The nanobody covered a mostly helical surface of OhrR, a hydroperoxide stress response regulator from Limnobacter, where nonpolar side chains and a short loop lay among charged and polar groups.

Target sequence: MKFENPLALENQLCFSLYATSLAITQVYKPMLAALGLTFPQYLVMLILWKEDGVSLISIARQLGQQPGALTPVIKRMAEQGLLTRNRSSADERQLQIYLTETGKAIREQVVHVQSCVFEKCGMSPEELLRLKGELDELRDRLLEDTP

Starting nanobody sequence: QVQLVESGGGPVEAGGSLRLSCAASGRTSSIVYMAWFRQAPGKEREFLSVLFLDVNSPSIADSVKGRFTMSRDPAKITVYLQMNGLKPEDTAVYYCAAQVLLGGPGGDDYDFTIDWGQGTQVTVSS

Predicted structure:
Amino acid sequence: MKFENPLALENQLCFSLYATSLAITQVYKPMLAALGLTFPQYLVMLILWKEDGVSLISIARQLGQQPGALTPVIKRMAEQGLLTRNRSSADERQLQIYLTETGKAIREQVVHVQSCVFEKCGMSPEELLRLKGELDELRDRLLEDTP
Amino acid sequence: QVQLVESGGGPVEAGGSLRLSCAASGRTSSIVYMAWFRQAPGKEREFLSVLFLDVNSPSIADSVKGRFTMSRDPAKITVYLQMNGLKPEDTAVYYCAAQVLLGGPGGDDYDFTIDWGQGTQVTVSS
């Protein structure tokens, strides 16, 4: 791979990934705020809308985050009435996370958010799927090494 | 902060109807949604309905679907809970809630809080 200036910011793959992540988050923010969600909370909700009653450790693993980084997000969501934290009788050291009825009701509104964000990307569905596949493969390669 | 005032509660005979209202004041431009809950004696607070103000499309809990409906006054920040076919088990204190945006969504750190009304008693006699 050749670049005219290999140390220039605009030639850095790491910057492209970082800046794109920030840009797409900014697109989501106002629409998620209209549903009472921050972006990290939205990601947690996506997991819970698929499968309720999962552990904090499972949510953190699916998001590629440390459980300690997710703990304050979950605590705040509970304070906002989106979810509850119940201790599992089968594992006293592990809390299970359940949606409230309020949290379930937000799901009905989220389809509109996704459509609007995809329109802002200005790409065909095929282009978006290809890009997602390339990003997923890169992430898997970067995570291939053992800790 | 917003202030929420419920009204329209009171005694009603089984099979009757009531319309609860909740008027919001204060920072009402920051309200994301308004919701109705109830709490019967000795029970946990129960979700009934939510209305997102930007979408104006209410969601109703299955337990009261077909009997209760939620609506909004288009001219002001007031929501209603129309309750039909009331039963003695609907006896509870009914609460209005509002989720309120703290800070602007354009900032990096924004959050939400829930403001509650004081509640209005509904008593359904047989």
């Amino acid at each position: 791979m050749k670049f005219e200036n290999p140390l220039a910011l605009e030639n850095q793959l790491c910057f492209s990934l970082y800046a794109t992540s920030l840009a797409i988050t900014q697109v989501y923010k106002p629409m998620l705020a209209a549903l009472g969600l921050t972006f990290p909370q939205y990601l947690v909700m996506l997991i819970l809308w698929k499968e309720d009653g999962v552990s904090l450790i499972s949510i953190a693993r699916q998001l590629g985050q440390q459980p300690g980084a997710l703990t304050p997000v979950i605590k705040r969501m509970a304070e906002q009435g989106l979810l509850t934290r119940n201790r599992s009788s089968a594992d006293e050291r592990q809390l299970q996370i359940y949606l409230t009825e309020t949290g379930k009701a937000i799901r009905e509104q989220v389809v509109h958010v996704q459509s609007c964000v995809f329109e802002k990307c200005g790409m065909s569905p095929e282009e978006l799927l290809r890009l997602k596949g390339e990003l997923d493969e890169l992430r898997d390669r970067l995570l291939e090494d053992t800790p | 902060q917003v202030q929420l005032v419920e009204s329209g509660g009171g005694p009603v005979e089984a099979g009757g109807s009531l319309r609860l209202s909740c008027a919001a004041s204060g920072r009402t431009s920051s309200i994301v949604y308004m919701a109705w809950f109830r709490q019967a004696p000795g029970k946990e607070r129960e979700f009934l309905s939510v209305l997102f103000l930007d979408v104006n499309s209410p969601s109703i809990a299955d337990s009261v679907k077909g009997r209760f409906t939620m609506s909004r006054d288009p001219a002001k920040i007031t929501v209603y809970l129309q309750m039909n076919g009331l039963k003695p088990e609907d006896t509870a204190v009914y609460y209005c809630a509002a989720q309120v945006l703290l800070g602007g969504p354009g900032g990096d750190d924004y959050d939400f809080t829930i403001d509650w009304g004081q509640g209005t008693q509904v008593t359904v006699s047989s």

Residues are numbered sequentially along each chain, not by an antibody scheme, and every edit was made in the binder. All structures and shifts in binding came from computation, and none was checked by experiment.

The first variant carried Phe112→Tyr in CDR3. The phenylalanine lay against target Ala33, Gly36, Leu37 and Gln80 and made a backbone hydrogen bond to Arg76. The edit was predicted to impair binding. The variant could not be placed reliably, but the added hydroxyl may have been hard to accommodate in a close, partly nonpolar site.

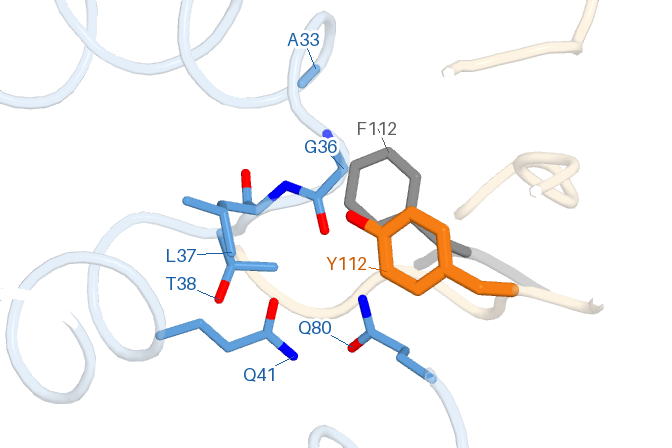
Phe112→Tyr near target Ala33, Gly36, Leu37 and Gln80, with the old side chain gray, the new one orange and target residues blue. Only one of the repeated predictions is pictured each time, with dashes for its possible hydrogen bonds; a bond that most other predictions lack is treated as absent in the text.

Asp111→Glu lengthened a CDR3 residue that rested against target Arg76, formed a salt bridge with it and hydrogen-bonded to Gln80. The modelled interaction got weaker, and the binding geometry was uncertain. Since the charge was preserved, the reach of the carboxylate probably mattered.

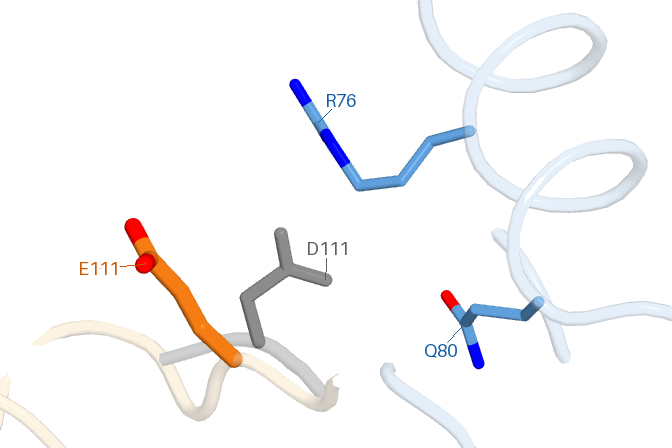
Asp111→Glu beside target Arg76 and Gln80.

The next variant combined Tyr33→Met, Gly107→Leu and Phe112→Asp. Tyr33 in CDR1 had touched target Thr102, the Gly107 backbone had bonded to Lys29, and Phe112 had covered the loop at Gly36. The predicted effect was negative, with no dependable model of the complex. Replacing a ring with a charge at 112 was a plausible cost, though not separable from the other edits.

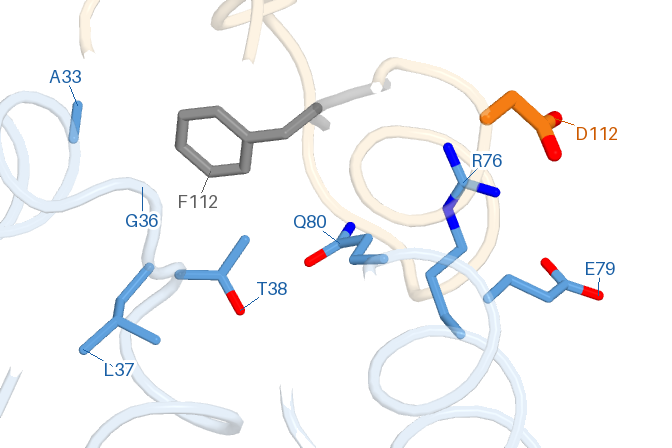
Phe112→Asp, overlaid on the earlier design's pose, near target Ala33, Gly36, Leu37 and Arg76.

Tyr33→Arg, Val55→Thr, Tyr110→Trp and Phe112→Val came together. Besides the rings at 33 and 112, they altered Val55, which grazed target Gln109, and Tyr110, which lay against Lys29, Ala33 and Thr38. The set was expected to reduce affinity. Its contacts could not be trusted, but changing so many aromatic shapes may have spoiled the fit.

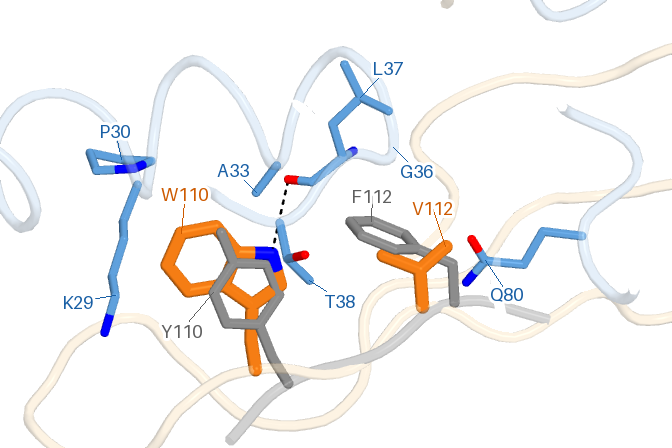
Tyr110→Trp and Phe112→Val near target Lys29, Ala33, Gly36 and Thr38.

Phe112→Leu alone put a branched hydrocarbon where the ring had met target Ala33, Gly36, Leu37 and Gln80. The modelled interaction weakened, again without a reliable placement. Together with the tyrosine result, this suggested that the site favored a flat, unsubstituted ring over hydrophobicity in general.

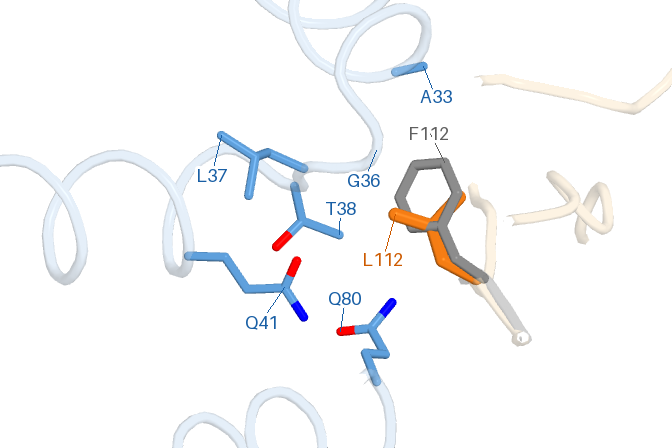
Phe112→Leu near target Ala33, Gly36, Leu37 and Gln80.

Ile114→Asn changed a CDR3 side chain that leaned on target Gln80. It was predicted to improve binding. Asn114 hydrogen-bonded to the Gln80 backbone, and binder Pro105 settled against Ala33, although Asp111 lost its bond to Gln80. An amide probably suited this polar spot better than a hydrocarbon did. This became the best design so far.

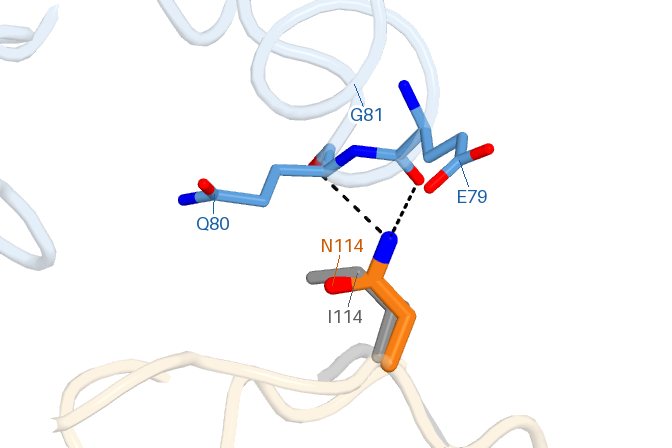
Ile114→Asn beside target Glu79, Gln80 and Gly81.

On that background came Phe52→Gly, Ser57→Thr, Pro105→Ser and Phe112→Trp. In CDR2, Phe52 had rested on target Leu35, Ile106 and Gln109, and Ser57 had brushed Gln109. Pro105 had met Pro30 and Ala33, near the loop covered by Phe112. The predicted effect was strongly negative, and no clear binding mode emerged. Removing one ring while enlarging another could have left both a cavity and a clash.

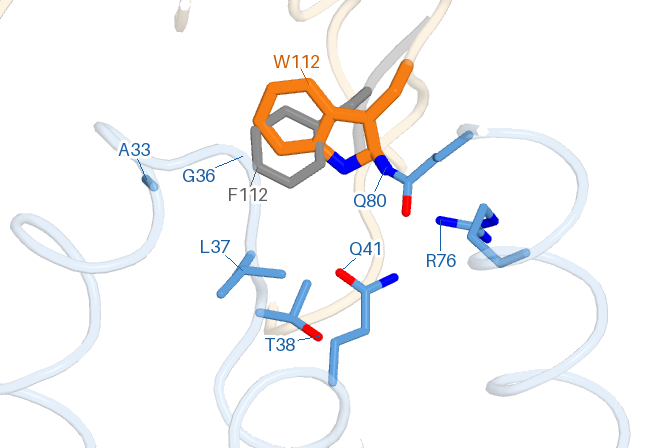
Phe112→Trp near target Ala33, Gly36, Leu37 and Gln80.

Another variant joined Val55→Ser, Gln99→Leu, Asp111→Glu and Phe112→Gln. Val55 had lightly touched target Leu35 and Gln109, and Gln99 had skimmed Gly36 and Gln80, while Asp111 and Phe112 both engaged Arg76. Affinity was expected to fall sharply. The pose was unresolved, but the set included an edit already unfavorable alone, Asp111→Glu, and removed the ring at 112.

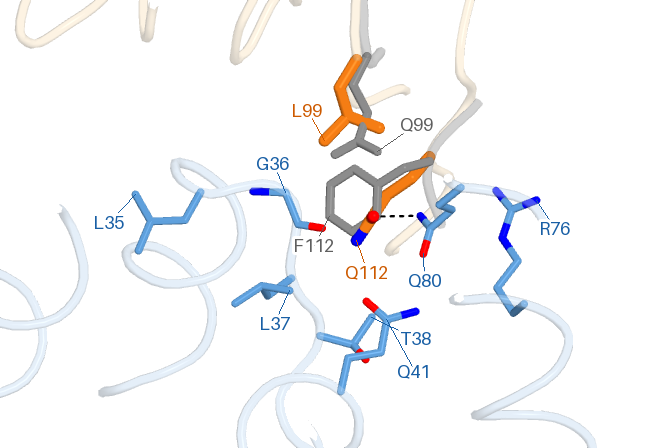
Phe112→Gln and Gln99→Leu near target Gly36, Leu37, Arg76 and Gln80.

Pro105→Leu, Gly106→Val, Asp111→Tyr and Phe112→Asn all fell in CDR3. The old residues had touched, respectively, target Pro30 and Ala33, Gln26 (faintly), Arg76, and the patch around Gly36. The modelled interaction became much weaker, with no credible placement. Losing the salt bridge and the neighboring ring together was a likely contributor.

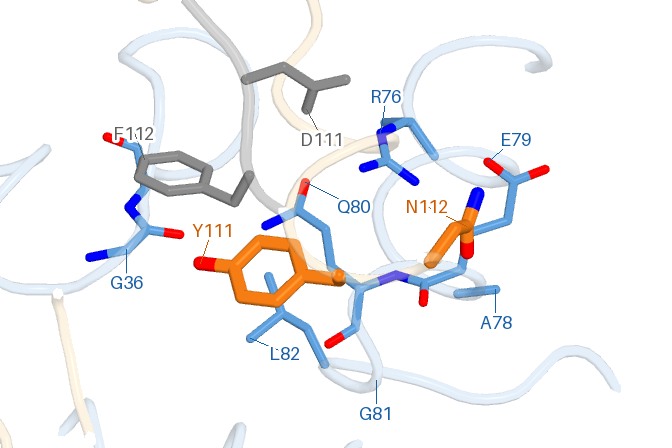
Phe112→Asn and Asp111→Tyr, overlaid on the earlier design's pose, near target Gly36, Leu37, Arg76 and Gln80.

Ser57→Thr, Gln99→Val, Asp111→Glu and Asn114→Arg followed. Ser57 and Gln99 had only glancing contacts, with target Gln109 and with Gly36 and Gln80, whereas Asp111 paired with Arg76 and Asn114 bonded to the Gln80 backbone. These edits were predicted to impair binding severely. The structure was doubtful, but disturbing both polar attachments could account for the result.

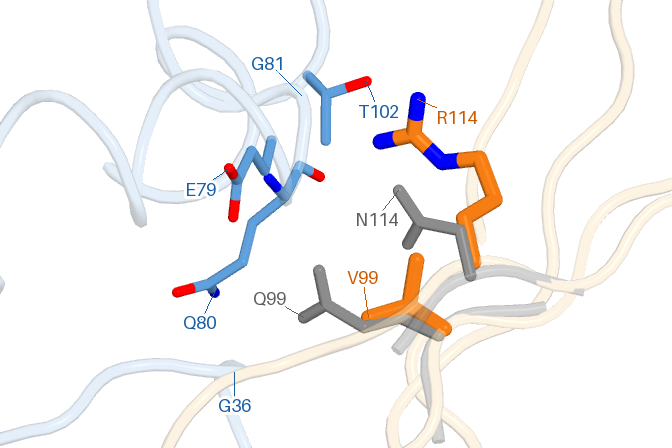
Asn114→Arg and Gln99→Val, overlaid on the earlier design's pose, near target Gly36, Glu79 and Gln80.

The next set was Asp54→Lys, Ser57→Thr, Pro58→Thr and Gln99→Asn. Asp54 had lain against target Ala34, Ser57 had brushed Gln109, Pro58 had no lasting contact, and Gln99 had skimmed Gly36 and Gln80. The predicted effect was strongly positive. Thr57 hydrogen-bonded to Gln109 and Thr58 just reached Glu108 and Gln109, while Lys54 and Asn99 kept their predecessors' contacts. Binder Tyr33 gained contact with Leu35, and Tyr110 lost a bond to the Leu37 backbone.

CDR2 may have fitted the polar helix face better, but no edit could be credited alone, and Ser57→Thr had also appeared in unfavorable combinations. All four edits were carried into the new best design so far.

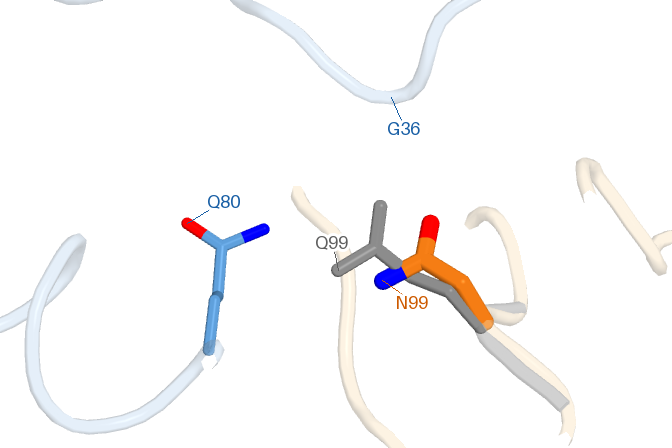
Gln99→Asn beside target Gly36 and Gln80.

Tyr33→Asn, Phe52→Leu and Asp111→Thr were then combined. Tyr33 had contacted target Leu35 and Thr102, Phe52 had covered Leu35, Ile106 and Gln109, and Asp111 had paired with Arg76. The variant was expected to reduce affinity greatly and could not be positioned with confidence. Smaller side chains probably left Leu35 less well covered, and threonine could not supply a salt bridge.

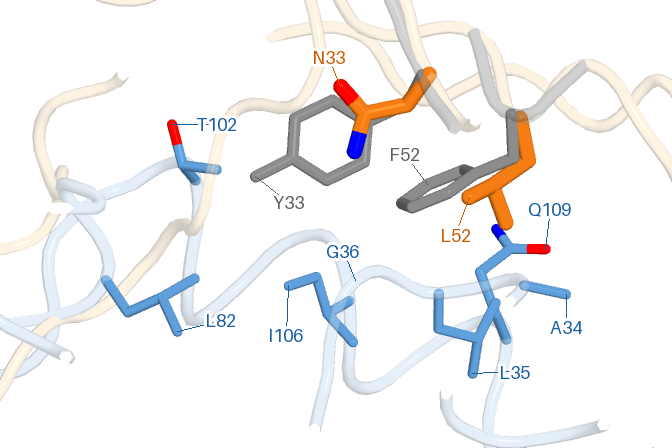
Phe52→Leu and Tyr33→Asn, overlaid on the earlier design's pose, near target Leu35, Thr102, Ile106 and Gln109.

Val55→Leu, Leu102→Ile and Gly107→Glu altered a residue grazing target Gln109, one without a persistent contact, and one whose backbone bonded to Lys29. The modelled interaction got stronger. Leu55 lightly touched Leu35, Gln109 and His112, and Ile102 still had no stable partner. Glu107 only brushed Lys29, which now bonded to the backbone of binder Pro105 instead. Leucine's longer reach or an acidic group near the lysine may have helped, though these faint contacts explained little. The variant became the best design so far.

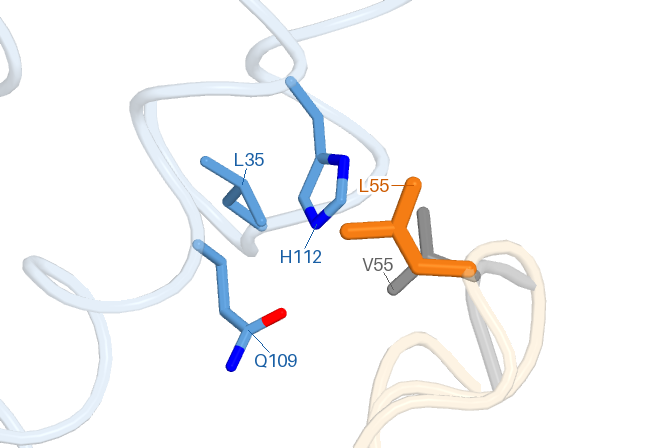
Val55→Leu near target Leu35, Gln109 and His112.

Phe52→Val alone shortened the side chain spanning target Leu35, Ile106 and Gln109. It was predicted to impair binding substantially. Val52 still met Leu35 and Gln109 but no longer reached Ile106. Binder Tyr33 picked up that contact, and Ser59 gained hydrogen bonds to Gln109 and the Ala105 backbone. These gains apparently could not replace the ring's broad nonpolar coverage, consistent with the earlier variants containing glycine or leucine here.

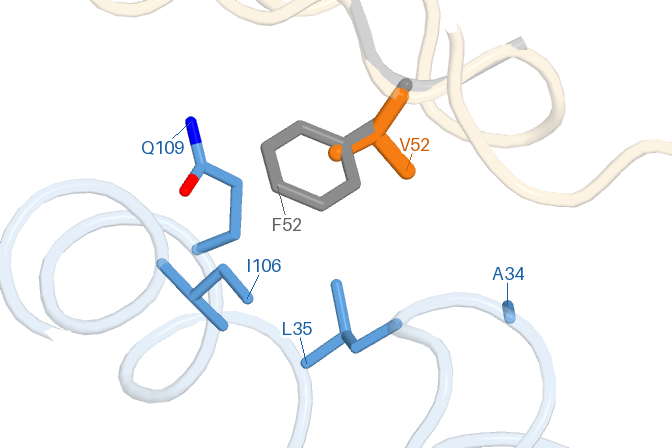
Phe52→Val near target Leu35, Ile106 and Gln109.

Pro105→Val replaced a residue that touched target Ala33 and bonded through its backbone to Lys29. The predicted effect was essentially neutral. Val105 lay against Lys29, Pro30 and Ala33, but the hydrogen bond disappeared and binder Asp111 no longer nestled against Arg76. Gains and losses seemingly balanced, and proline was retained.

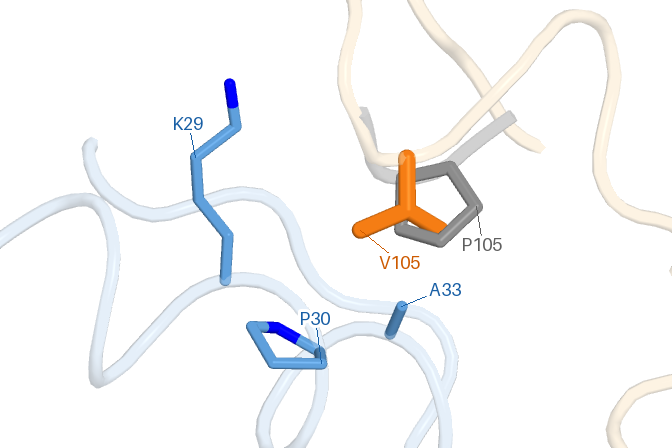
Pro105→Val near target Lys29, Pro30 and Ala33.

The best design overall carried Asp54→Lys, Val55→Leu, Ser57→Thr, Pro58→Thr, Gln99→Asn, Leu102→Ile, Gly107→Glu and Ile114→Asn. Its interface was modelled with confidence, and it was predicted to bind far better than the starting nanobody.

Final sequence: QVQLVESGGGPVEAGGSLRLSCAASGRTSSIVYMAWFRQAPGKEREFLSVLFLKLNTTSIADSVKGRFTMSRDPAKITVYLQMNGLKPEDTAVYYCAANVLIGGPGEDDYDFTNDWGQGTQVTVSS

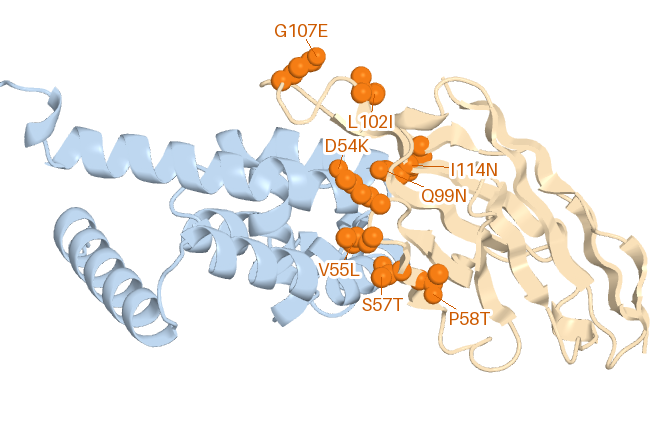
The final complex, with the target pale blue, the binder pale orange and side chains that differ from the start as orange spheres.

Against this target, the predictions favored phenylalanine at binder position 112, over target Ala33, Gly36 and Leu37, and at 52, across Leu35 and Ile106. They favored a short acidic side chain at 111 for Arg76 and an amide at 114 for the Gln80 backbone. Binder Tyr33 and Tyr110 added aromatic contact, and Thr57 and Ser59 offered hydroxyls to target Gln109 and Glu108, although none of these was tested alone. Position 105 tolerated either proline or valine. The changes to avoid were shrinking the side chain at 52, replacing the ring at 112 even with a close relative, and lengthening or neutralizing Asp111. The predicted gains came from refining the residues around these anchors while leaving the anchors intact.